# Reading a Binder Against Ribosome-Binding Factor A

The surface in question is a shallow groove on a bacterial protein: small nonpolar side chains and a greasy strand edge in the middle, charged residues around the rim. The target is ribosome-binding factor A, which helps mature the small ribosomal subunit. The binder is a minibinder of three helices. Its poses and rankings alike come out of structure prediction; nothing here has been measured.

Target: MSRRTLQIASTIERAVAEILARGLNDPRMKGMPTITSVDVKEDFSVATIAVTILPEESESVTLHALRAASGYIRRRAMKQVHLREMPRIEFVLDTGLKNQARVLELLNRAAQERAQRSGEDREGEDAQEDGHGENLA

Starting design: GPISEQIEQMIEILEELLRKFEENGEGDGNREIIKKLRRALIRLKKLRRRGENDNPEEEDDEEVVVKARLRVQKILKKIIRRVRKNEDDN

Structure prediction before any mutation:
């Protein structure tokens, strides 16, 4: 993204985060969405907002509520940021927290392979003294 | 009330996250995340007790709940960003 689209994305993220924190008064909003990124197209046509939704069992119903409310959220955010032309808002799911245990397992395996190969890495002392990361492997 | 329900939802979410992090061990990265989750839970549980005891403050508590939700959102975003950096490095 250009500098201008990055500034607009940051402004949109702040505005939408506050709207979500206040709530939408929709009974389908059973989960709690958290914005993880905002991508604004260079032509300013679309802002794609990635969210993580917790708990996992409420993910689908909450995402549907967000998508149904995207026009309303766009209008409220436009008032807050005083933009005359606000991008259309699209919500997409971010599964980062859902996959965290798997990512930690992969990182531990890669660290063990590096330590085994290097053998003399000084940072290996920290890992051995701490011991916490090796138990996950 | 609706404010009490929002506080309870945040507590339930953070407790579930804390449980998942504790199940995956307490490496240095997980230890920091666990500390942030525990601190946020302490603050939310204090807020829950005030809401139960203060009848005339229910309307003013909306802004306190909004601030609490924003703090929780920031914590979750930091966790996700850390996970992504580790994934990109691999």
């Amino acid at each position: 993204m250009s500098r201008r689209t990055l500034q607009i994305a940051s402004t949109i993220e702040r505005a939408v985060a506050e709207i979500l924190a206040r709530g939408l008064n929709d009974p389908r909003m059973k989960g709690m969405p958290t914005i993880t990124s905002v991508d604004v197209k260079e032509d300013f046509s679309v802002a794609t907002i990635a969210v993580t939704i917790l708990p996992e069992e409420s993910e689908s119903v909450t995402l549907h509520a967000l998508r149904a409310a995207s026009g309303y959220i766009r209008r409220r955010a436009m008032k807050q940021v005083h933009l005359r032309e606000m991008p259309r808002i699209e919500f997409v799911l971010d599964t980062g927290l859902k996959n965290q245990a798997r990512v930690l397992e992969l990182l531990n395996r890669a660290a063990q392979e590096r330590a085994q190969r290097s053998g003399e890495d000084r940072e290996g002392e920290d890992a051995q003294e701490d011991g916490h990361g090796e138990n996950l492997a | 009330g609706p404010i009490s329900e929002q506080i309870e939802q945040m507590i339930e979410i953070l407790e579930e996250l804390l449980r998942k992090f504790e199940e995956n061990g307490e490496g240095d990265g997980n230890r920091e995340i666990i500390k942030k989750l525990r601190r946020a839970l302490i603050r939310l549980k204090k807020l829950r007790r005030r809401g139960e005891n203060d009848n005339p403050e229910e309307e003013d508590d909306e802004e306190v709940v909004v601030k609490a939700r924003l703090r929780v959102q920031k914590i979750l975003k930091k966790i996700i960003r850390r996970v992504r950096k580790n994934e990109d490095d691999n």

In the starting model, the binder's helices 1 and 3 face the target, while helix 2 stays behind them. Helix 1 lies near target residues Met32, Leu54 and Pro55. Helix 3 runs past Ala17, Ala21, Thr34, Thr36 and Leu97, with binder charges paired to target residues Arg22, Glu13 and Asp94. Each variant below changes the working design, meaning the best design so far.

## 1. Helix 1 and the strand edge

What happens with Gln9Leu/Ile13Val/Glu32Arg/Leu76His, which touches all three helices?

Prediction: the variant ranks better and becomes the working design. Gln9 gives up its side-chain bond to the backbone of target Lys30, and Leu9 lies against Gly31 and Met32 instead. Val13 keeps Met32 and Leu54 but leaves Pro55. His76 still covers Thr34 and Leu54, adds Thr52, and hydrogen-bonds to Thr34. A side chain both polar and aromatic may suit that mixed patch, though the edits arrive together. Arg32 faces away from the target.

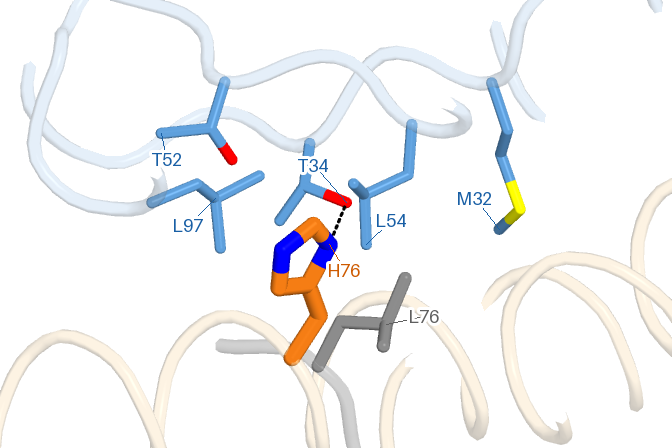
Leu76His beside target residues Met32, Thr34, Thr52, Leu54 and Leu97; old side chain gray, new one orange, target blue. In every panel, a dashed line is a polar contact in that particular model; only those that persist from model to model count as bonds in the text.

## 2. A polar residue at the center

Gln73 sits mid-helix 3, against Met32. What does Phe21Trp/Glu63Phe/Gln73Leu/Asn86Asp do?

Prediction: computed binding goes down sharply, and the working design stays. Phe63 loses Glu63's salt bridge with target Arg22. Leu73 touches Met32 and Thr34 but loses the side-chain bond to the backbone of Pro33. Positions 21 and 86 contact nothing before or after. The lost polar links may contribute, but they don't clearly account for so large a fall.

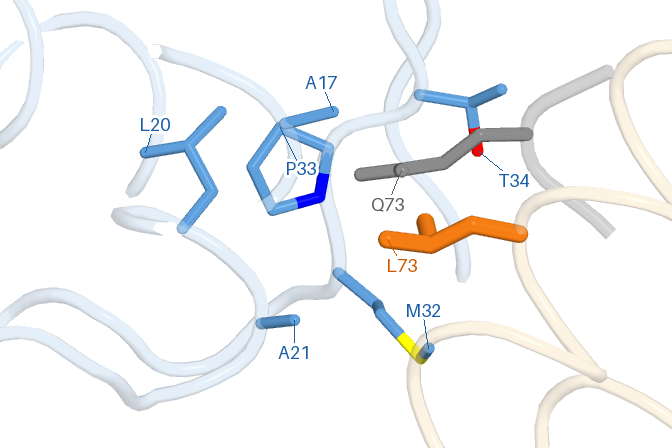
Gln73Leu with target residues Ala17, Leu20, Ala21, Met32, Pro33 and Thr34.

## 3. The far end of helix 1

Asn24 only grazes target Leu104. Does Glu16Ser/Phe21Tyr/Asn24Leu/Asp28Leu improve matters?

Prediction: the variant ranks level with the working design, which is kept. Leu24 now rests on Gln100, Ala101 and Leu104. Ser16, however, gives up Glu16's contact with Pro55 and merely brushes Leu54, although it also removes a negative charge from near target Glu56 and Glu57. Gains at one end may offset losses at the other.

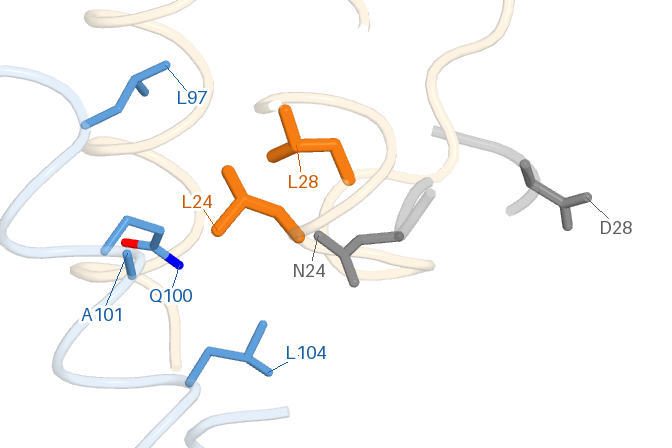
Asn24Leu and Asp28Leu near target residues Leu97, Gln100, Ala101 and Leu104, with the old binder laid onto the new pose.

## 4. Charge in the groove

Val13 faces Met32 and Leu54. What follows from Val13Arg/Leu70Val/Val72Ile/Gln73Lys?

Prediction: the variant is strongly disfavored by the calculation, and the working design stands. No trustworthy pose emerges, so its new contacts can't be read. In the working design, Val13 and Val72 both meet Met32, and Leu70 covers Ala17 and Ala21. Placing a charged arginine against nonpolar neighbors is a plausible problem, but the trial doesn't separate it from the other edits.

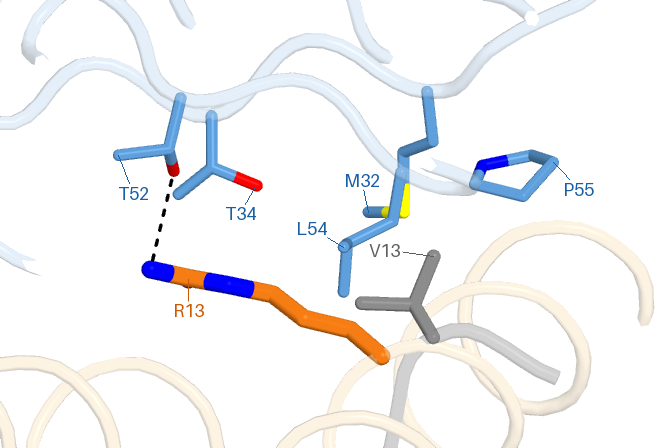
Val13Arg with target residues Met32, Thr34, Thr52, Leu54 and Pro55.

## 5. An aromatic at the center

What if position 73 becomes aromatic, in Arg69Thr/Gln73Phe/Arg84Lys/Asp88Ala?

Prediction: the variant is predicted to boost binding and becomes the working design. Phe73 reaches Ala17, Leu20, Ala21, Met32 and Thr34, giving up Gln73's bond to the backbone of Pro33. Thr69 keeps Ala21 but leaves Met32, and Lys84 preserves the salt bridge with Asp94. Phe73's broader nonpolar contact may help, though it can't claim the credit alone.

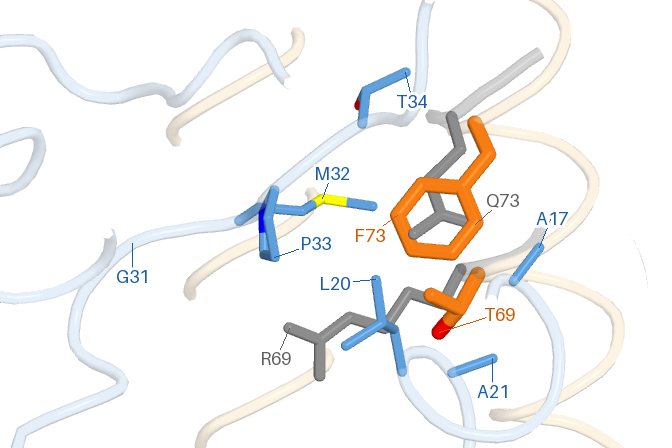
Gln73Phe and Arg69Thr with target residues Ala17, Leu20, Ala21, Gly31, Met32, Pro33 and Thr34.

## 6. Like for like

Can similar side chains stand in, as in Glu16Ile/Glu63Asp/Val64Ile/Phe73Met?

Prediction: computed binding barely moves, so the working design remains. Ile16 keeps Leu54 and Pro55 while removing a negative charge near Glu56. Asp63 holds the salt bridge with Arg22. Met73 still covers Leu20, Ala21 and Met32 but loses Ala17 and Thr34, and the pose shifts. Preserved charge and greasiness may explain the small effect.

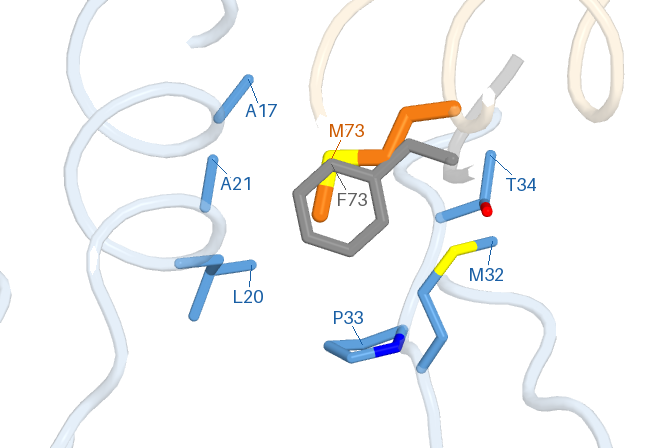
Phe73Met with target residues Ala17, Leu20, Ala21, Met32, Pro33 and Thr34.

## 7. The rim without the central change

Now Phe73 is left alone: what does Glu16Ile/Phe21Met/Ile33Leu/Glu63Asp do?

Prediction: again the ranking is essentially unchanged, and the working design is retained. Ile16 stays on Leu54 and Pro55, Asp63 keeps Arg22, and positions 21 and 33 still touch nothing. Gln6 adds a side-chain bond to the backbone of Ala21. Removing one unfavorable charge at the rim may simply matter little here.

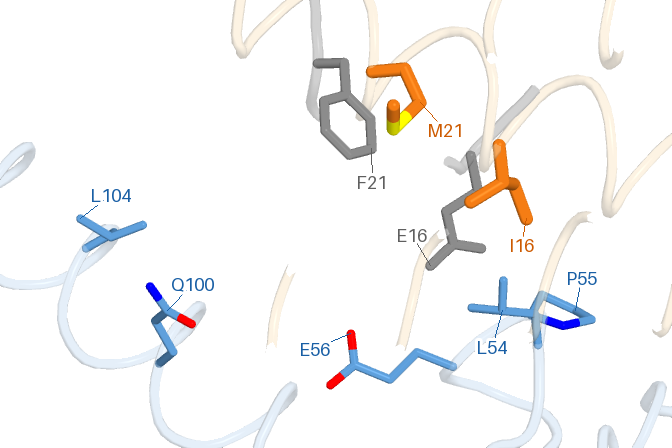
Glu16Ile and Phe21Met with target residues Leu54, Pro55, Glu56, Gln100 and Leu104.

## 8. Arginine at the center

Arginine is long and can hydrogen-bond. Does that pay in Asn24Ser/Leu70Ile/Phe73Arg/Asn86Leu?

Prediction: the variant ranks far worse, and the working design holds. Arg73 bonds through its side chain to the backbones of Leu20 and Pro33, yet loses Ala17, Ala21 and Thr34. Ile70 keeps Ala21 but not Ala17. Ser24 bonds to Asn108, and Leu86 finds Leu107 and Ala110 as the pose shifts. The likely trouble is a charge among nonpolar residues, which the new bonds may not repay.

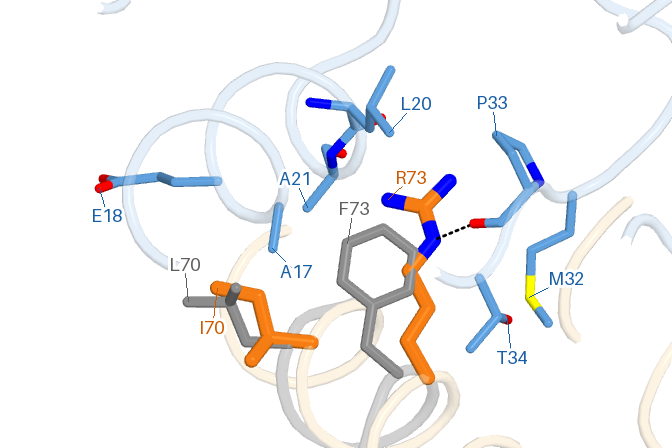
Phe73Arg and Leu70Ile with target residues Ala17, Glu18, Leu20, Ala21, Met32, Pro33 and Thr34, the old binder laid onto the new pose.

## 9. The lower part of helix 3

Ile80 covers Thr36, Thr52 and Leu97. What does Asn30Leu/Glu63Gln/Ile79Ala/Ile80Lys change?

Prediction: computed binding goes down by a large margin, leaving the working design in place. Lys80 holds only Thr36. Gln63 loses the salt bridge with Arg22, and the shifted pose also breaks Lys84's link to Asp94. Swapping a greasy side chain for a charged one beside Leu97 probably hurts, though the charge losses come along with it.

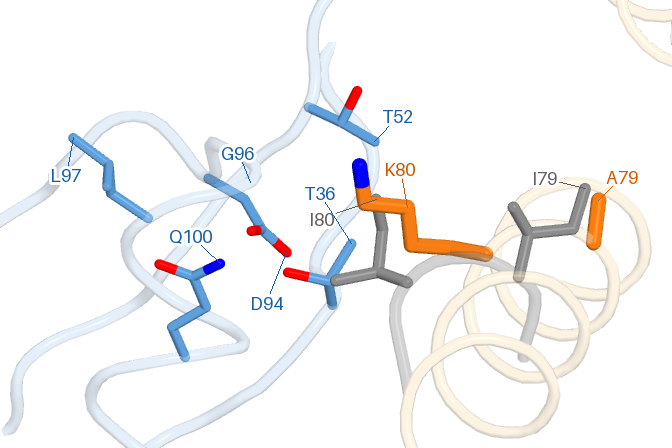
Ile80Lys and Ile79Ala with target residues Thr36, Thr52, Asp94, Gly96, Leu97 and Gln100.

## 10. Removing a rim charge

How much rests on Lys84? Consider Leu17Met/Phe21Leu/Lys84Gly/Asn86Ala.

Prediction: the variant is predicted to diminish binding, and the working design stays. Met17 keeps Leu54, but Gly84 has no side chain to pair with Asp94. The pose shifts: Glu12 leaves Pro55 and Phe73 leaves Thr34, while Glu62 forms a salt bridge with Arg22. With gains and losses mixed, the contacts don't identify a single cause.

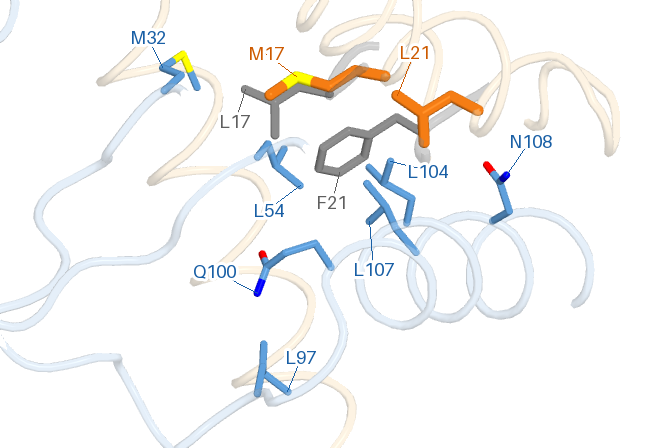
Leu17Met and Phe21Leu with target residues Met32, Leu54, Leu97, Gln100, Leu104, Leu107 and Asn108.

## 11. New shapes on both helices

Leu17 rests on Leu54; Val66 and Thr69 both meet Ala21. What does Leu17Tyr/Phe21Leu/Val66Asp/Thr69Phe do?

Prediction: the calculation disfavors it heavily, and the working design is unchanged. The model settles on no reliable pose, so the fate of those contacts is unknown. Asp66 puts a charge where a nonpolar side chain touched Ala21, one possible reason among several.

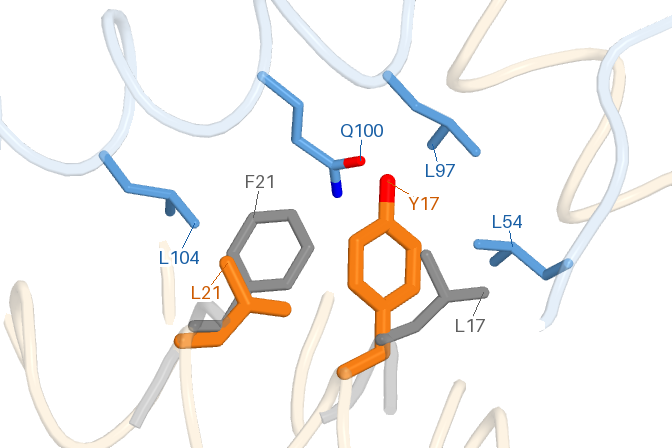
Leu17Tyr and Phe21Leu with target residues Leu54, Leu97, Gln100 and Leu104, the variant laid onto the earlier design's pose.

## 12. Lys84 once more

Does losing Lys84 look the same in other company, with Leu9Thr/Leu70Met/Lys84Gly/Glu87Tyr?

Prediction: the variant comes out roughly even, and the working design is kept. The Asp94 salt bridge is gone, and Thr9 holds Gly31 but not Met32. Against that, Met70 covers Ala17, Glu18 and Ala21, Tyr87 rests on Leu106, and Glu62 pairs with Arg22 in a shifted pose. These new contacts may compensate.

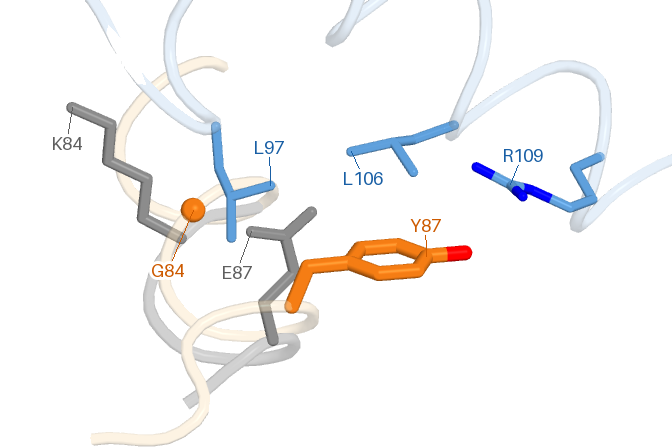
Glu87Tyr and Lys84Gly with target residues Leu97, Leu106 and Arg109, the old binder laid onto the new pose.

## 13. Shrinking the center

If Phe73 matters for its size, what should Asn24Asp/Asn30Phe/Glu63Leu/Phe73Ala do?

Prediction: no clear change in rank, so the working design remains. Ala73 only skims Met32 and Thr34, Leu63 has no salt bridge with Arg22, and Asp24 barely reaches Leu104. So many lost contacts would suggest a drop; they don't explain the result. It cautions against calling Phe73's bulk essential.

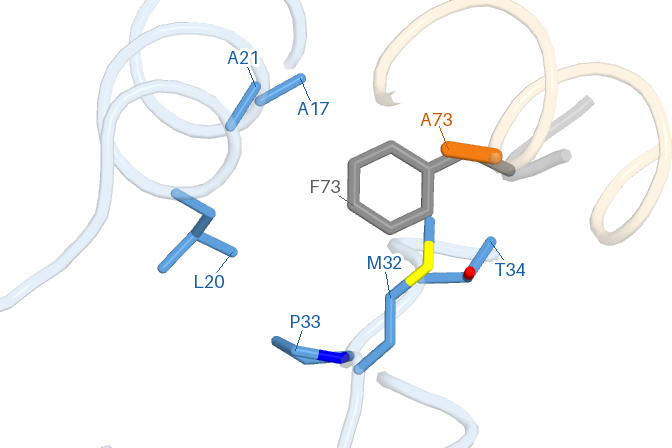
Phe73Ala with target residues Ala17, Leu20, Ala21, Met32, Pro33 and Thr34.

## 14. Reversing a charge

Glu16 lies near target Glu56. Does Val13Ala/Glu16Lys/Leu17Val/Ile79Met gain from reversing that charge?

Prediction: the variant ranks worse, and the working design stands. Lys16 does form a salt bridge with Glu57 and stays on Pro55. But Ala13 only skims Met32, Leu54 and Pro55, while Leu9 leaves Met32 for Lys30. Val17 keeps Leu54. The smaller side chain at 13 may cost more than the new charge pair returns.

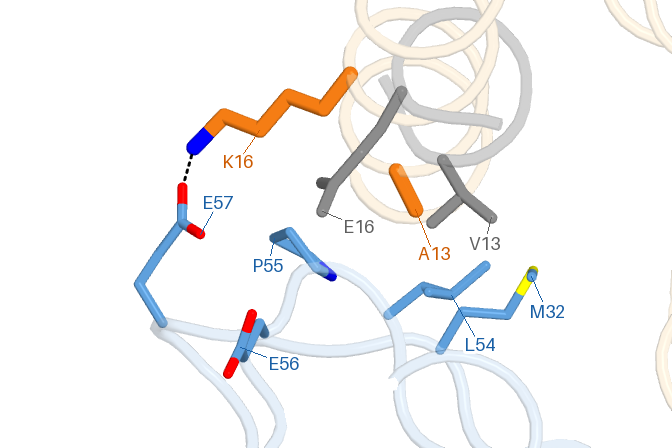
Glu16Lys and Val13Ala with target residues Met32, Leu54, Pro55, Glu56 and Glu57.

## 15. Methionine at the center again

What does Leu9Ile/Glu16Ile/Asn24Tyr/Phe73Met do, with greasy or aromatic side chains at every edit?

Prediction: binding is computed as about equal, and the working design is retained. Ile9 touches Lys30, Gly31 and Met32; Tyr24 covers Leu104 and Asn108. Met73 holds only Leu20 and Met32, and Met10 leaves Met32 as the pose shifts. Contacts gained on helix 1 may balance those lost at the center.

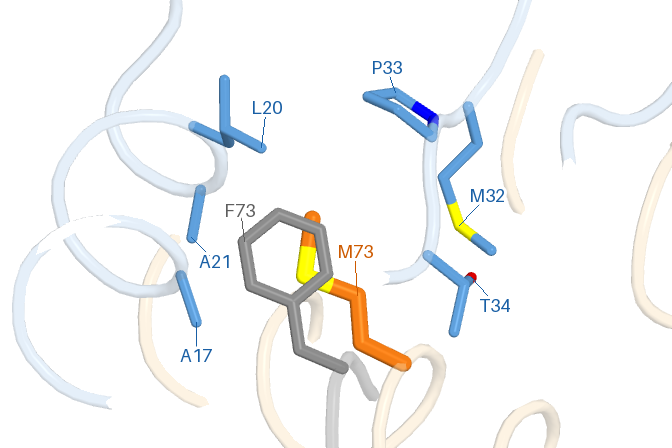
Phe73Met with target residues Ala17, Leu20, Ala21, Met32, Pro33 and Thr34.

## 16. The polar stretch of helix 3

His76 bonds to Thr34, and Lys77 pairs with Glu13. What becomes of Glu12Asn/Val66Phe/His76Val/Lys77Trp?

Prediction: the variant ranks much worse, and the working design is not replaced. With no dependable pose, its contacts can't be described. Trp77 carries no charge to pair with Glu13, which may contribute, but the trial can't separate that from the other edits.

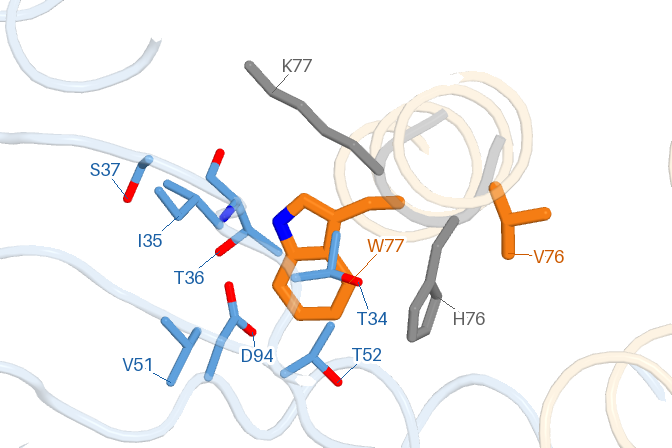
Lys77Trp and His76Val with target residues Thr34, Ile35, Thr36, Ser37, Val51, Thr52 and Asp94, the variant laid onto the earlier design's pose.

## The design that stands

The best design is the variant from section 5, carrying the edits of sections 1 and 5. It ranks far better than the starting design, with a confidently predicted interface.

Final design: GPISEQIELMIEVLEELLRKFEENGEGDGNRRIIKKLRRALIRLKKLRRRGENDNPEEEDDEEVVVKATLRVFKIHKKIIRRVKKNEADN

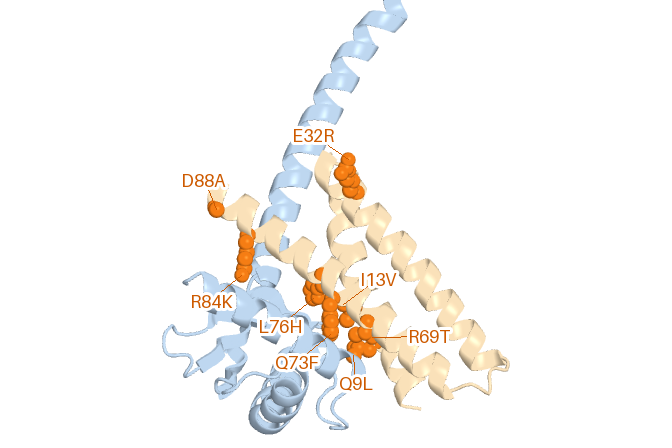
The whole final complex, target pale blue and binder pale orange, with side chains that differ from the start as orange spheres.

## What this target wants from a binder

The predictions favor two helices that lay nonpolar side chains along the groove and keep charges at its rim. On helix 1, Leu9, Val13 and Leu17 serve Met32 and Leu54. Position 13 appears to want a modest greasy side chain: variants with alanine or arginine there fall, though never as lone edits. Position 16 tolerates several kinds of side chain.

On helix 3, Val66, Leu70, Val72 and Ile80 supply nonpolar contact, and lysine at 80 is best avoided. Position 73 accepts phenylalanine or methionine, and even alanine in one mixed variant; the variants that put a positive charge there fall sharply. His76 suits the mixed patch around Thr34, and Lys77 offers a charge to Glu13, though neither is tested alone.

At the rim, an acid at 63 can pair with Arg22 and a base at 84 with Asp94. Both look useful rather than indispensable, since variants lacking either pair sometimes hold level. The safest reading is to match greasy with greasy, pair opposite charges at the edge, and keep charge out of the middle.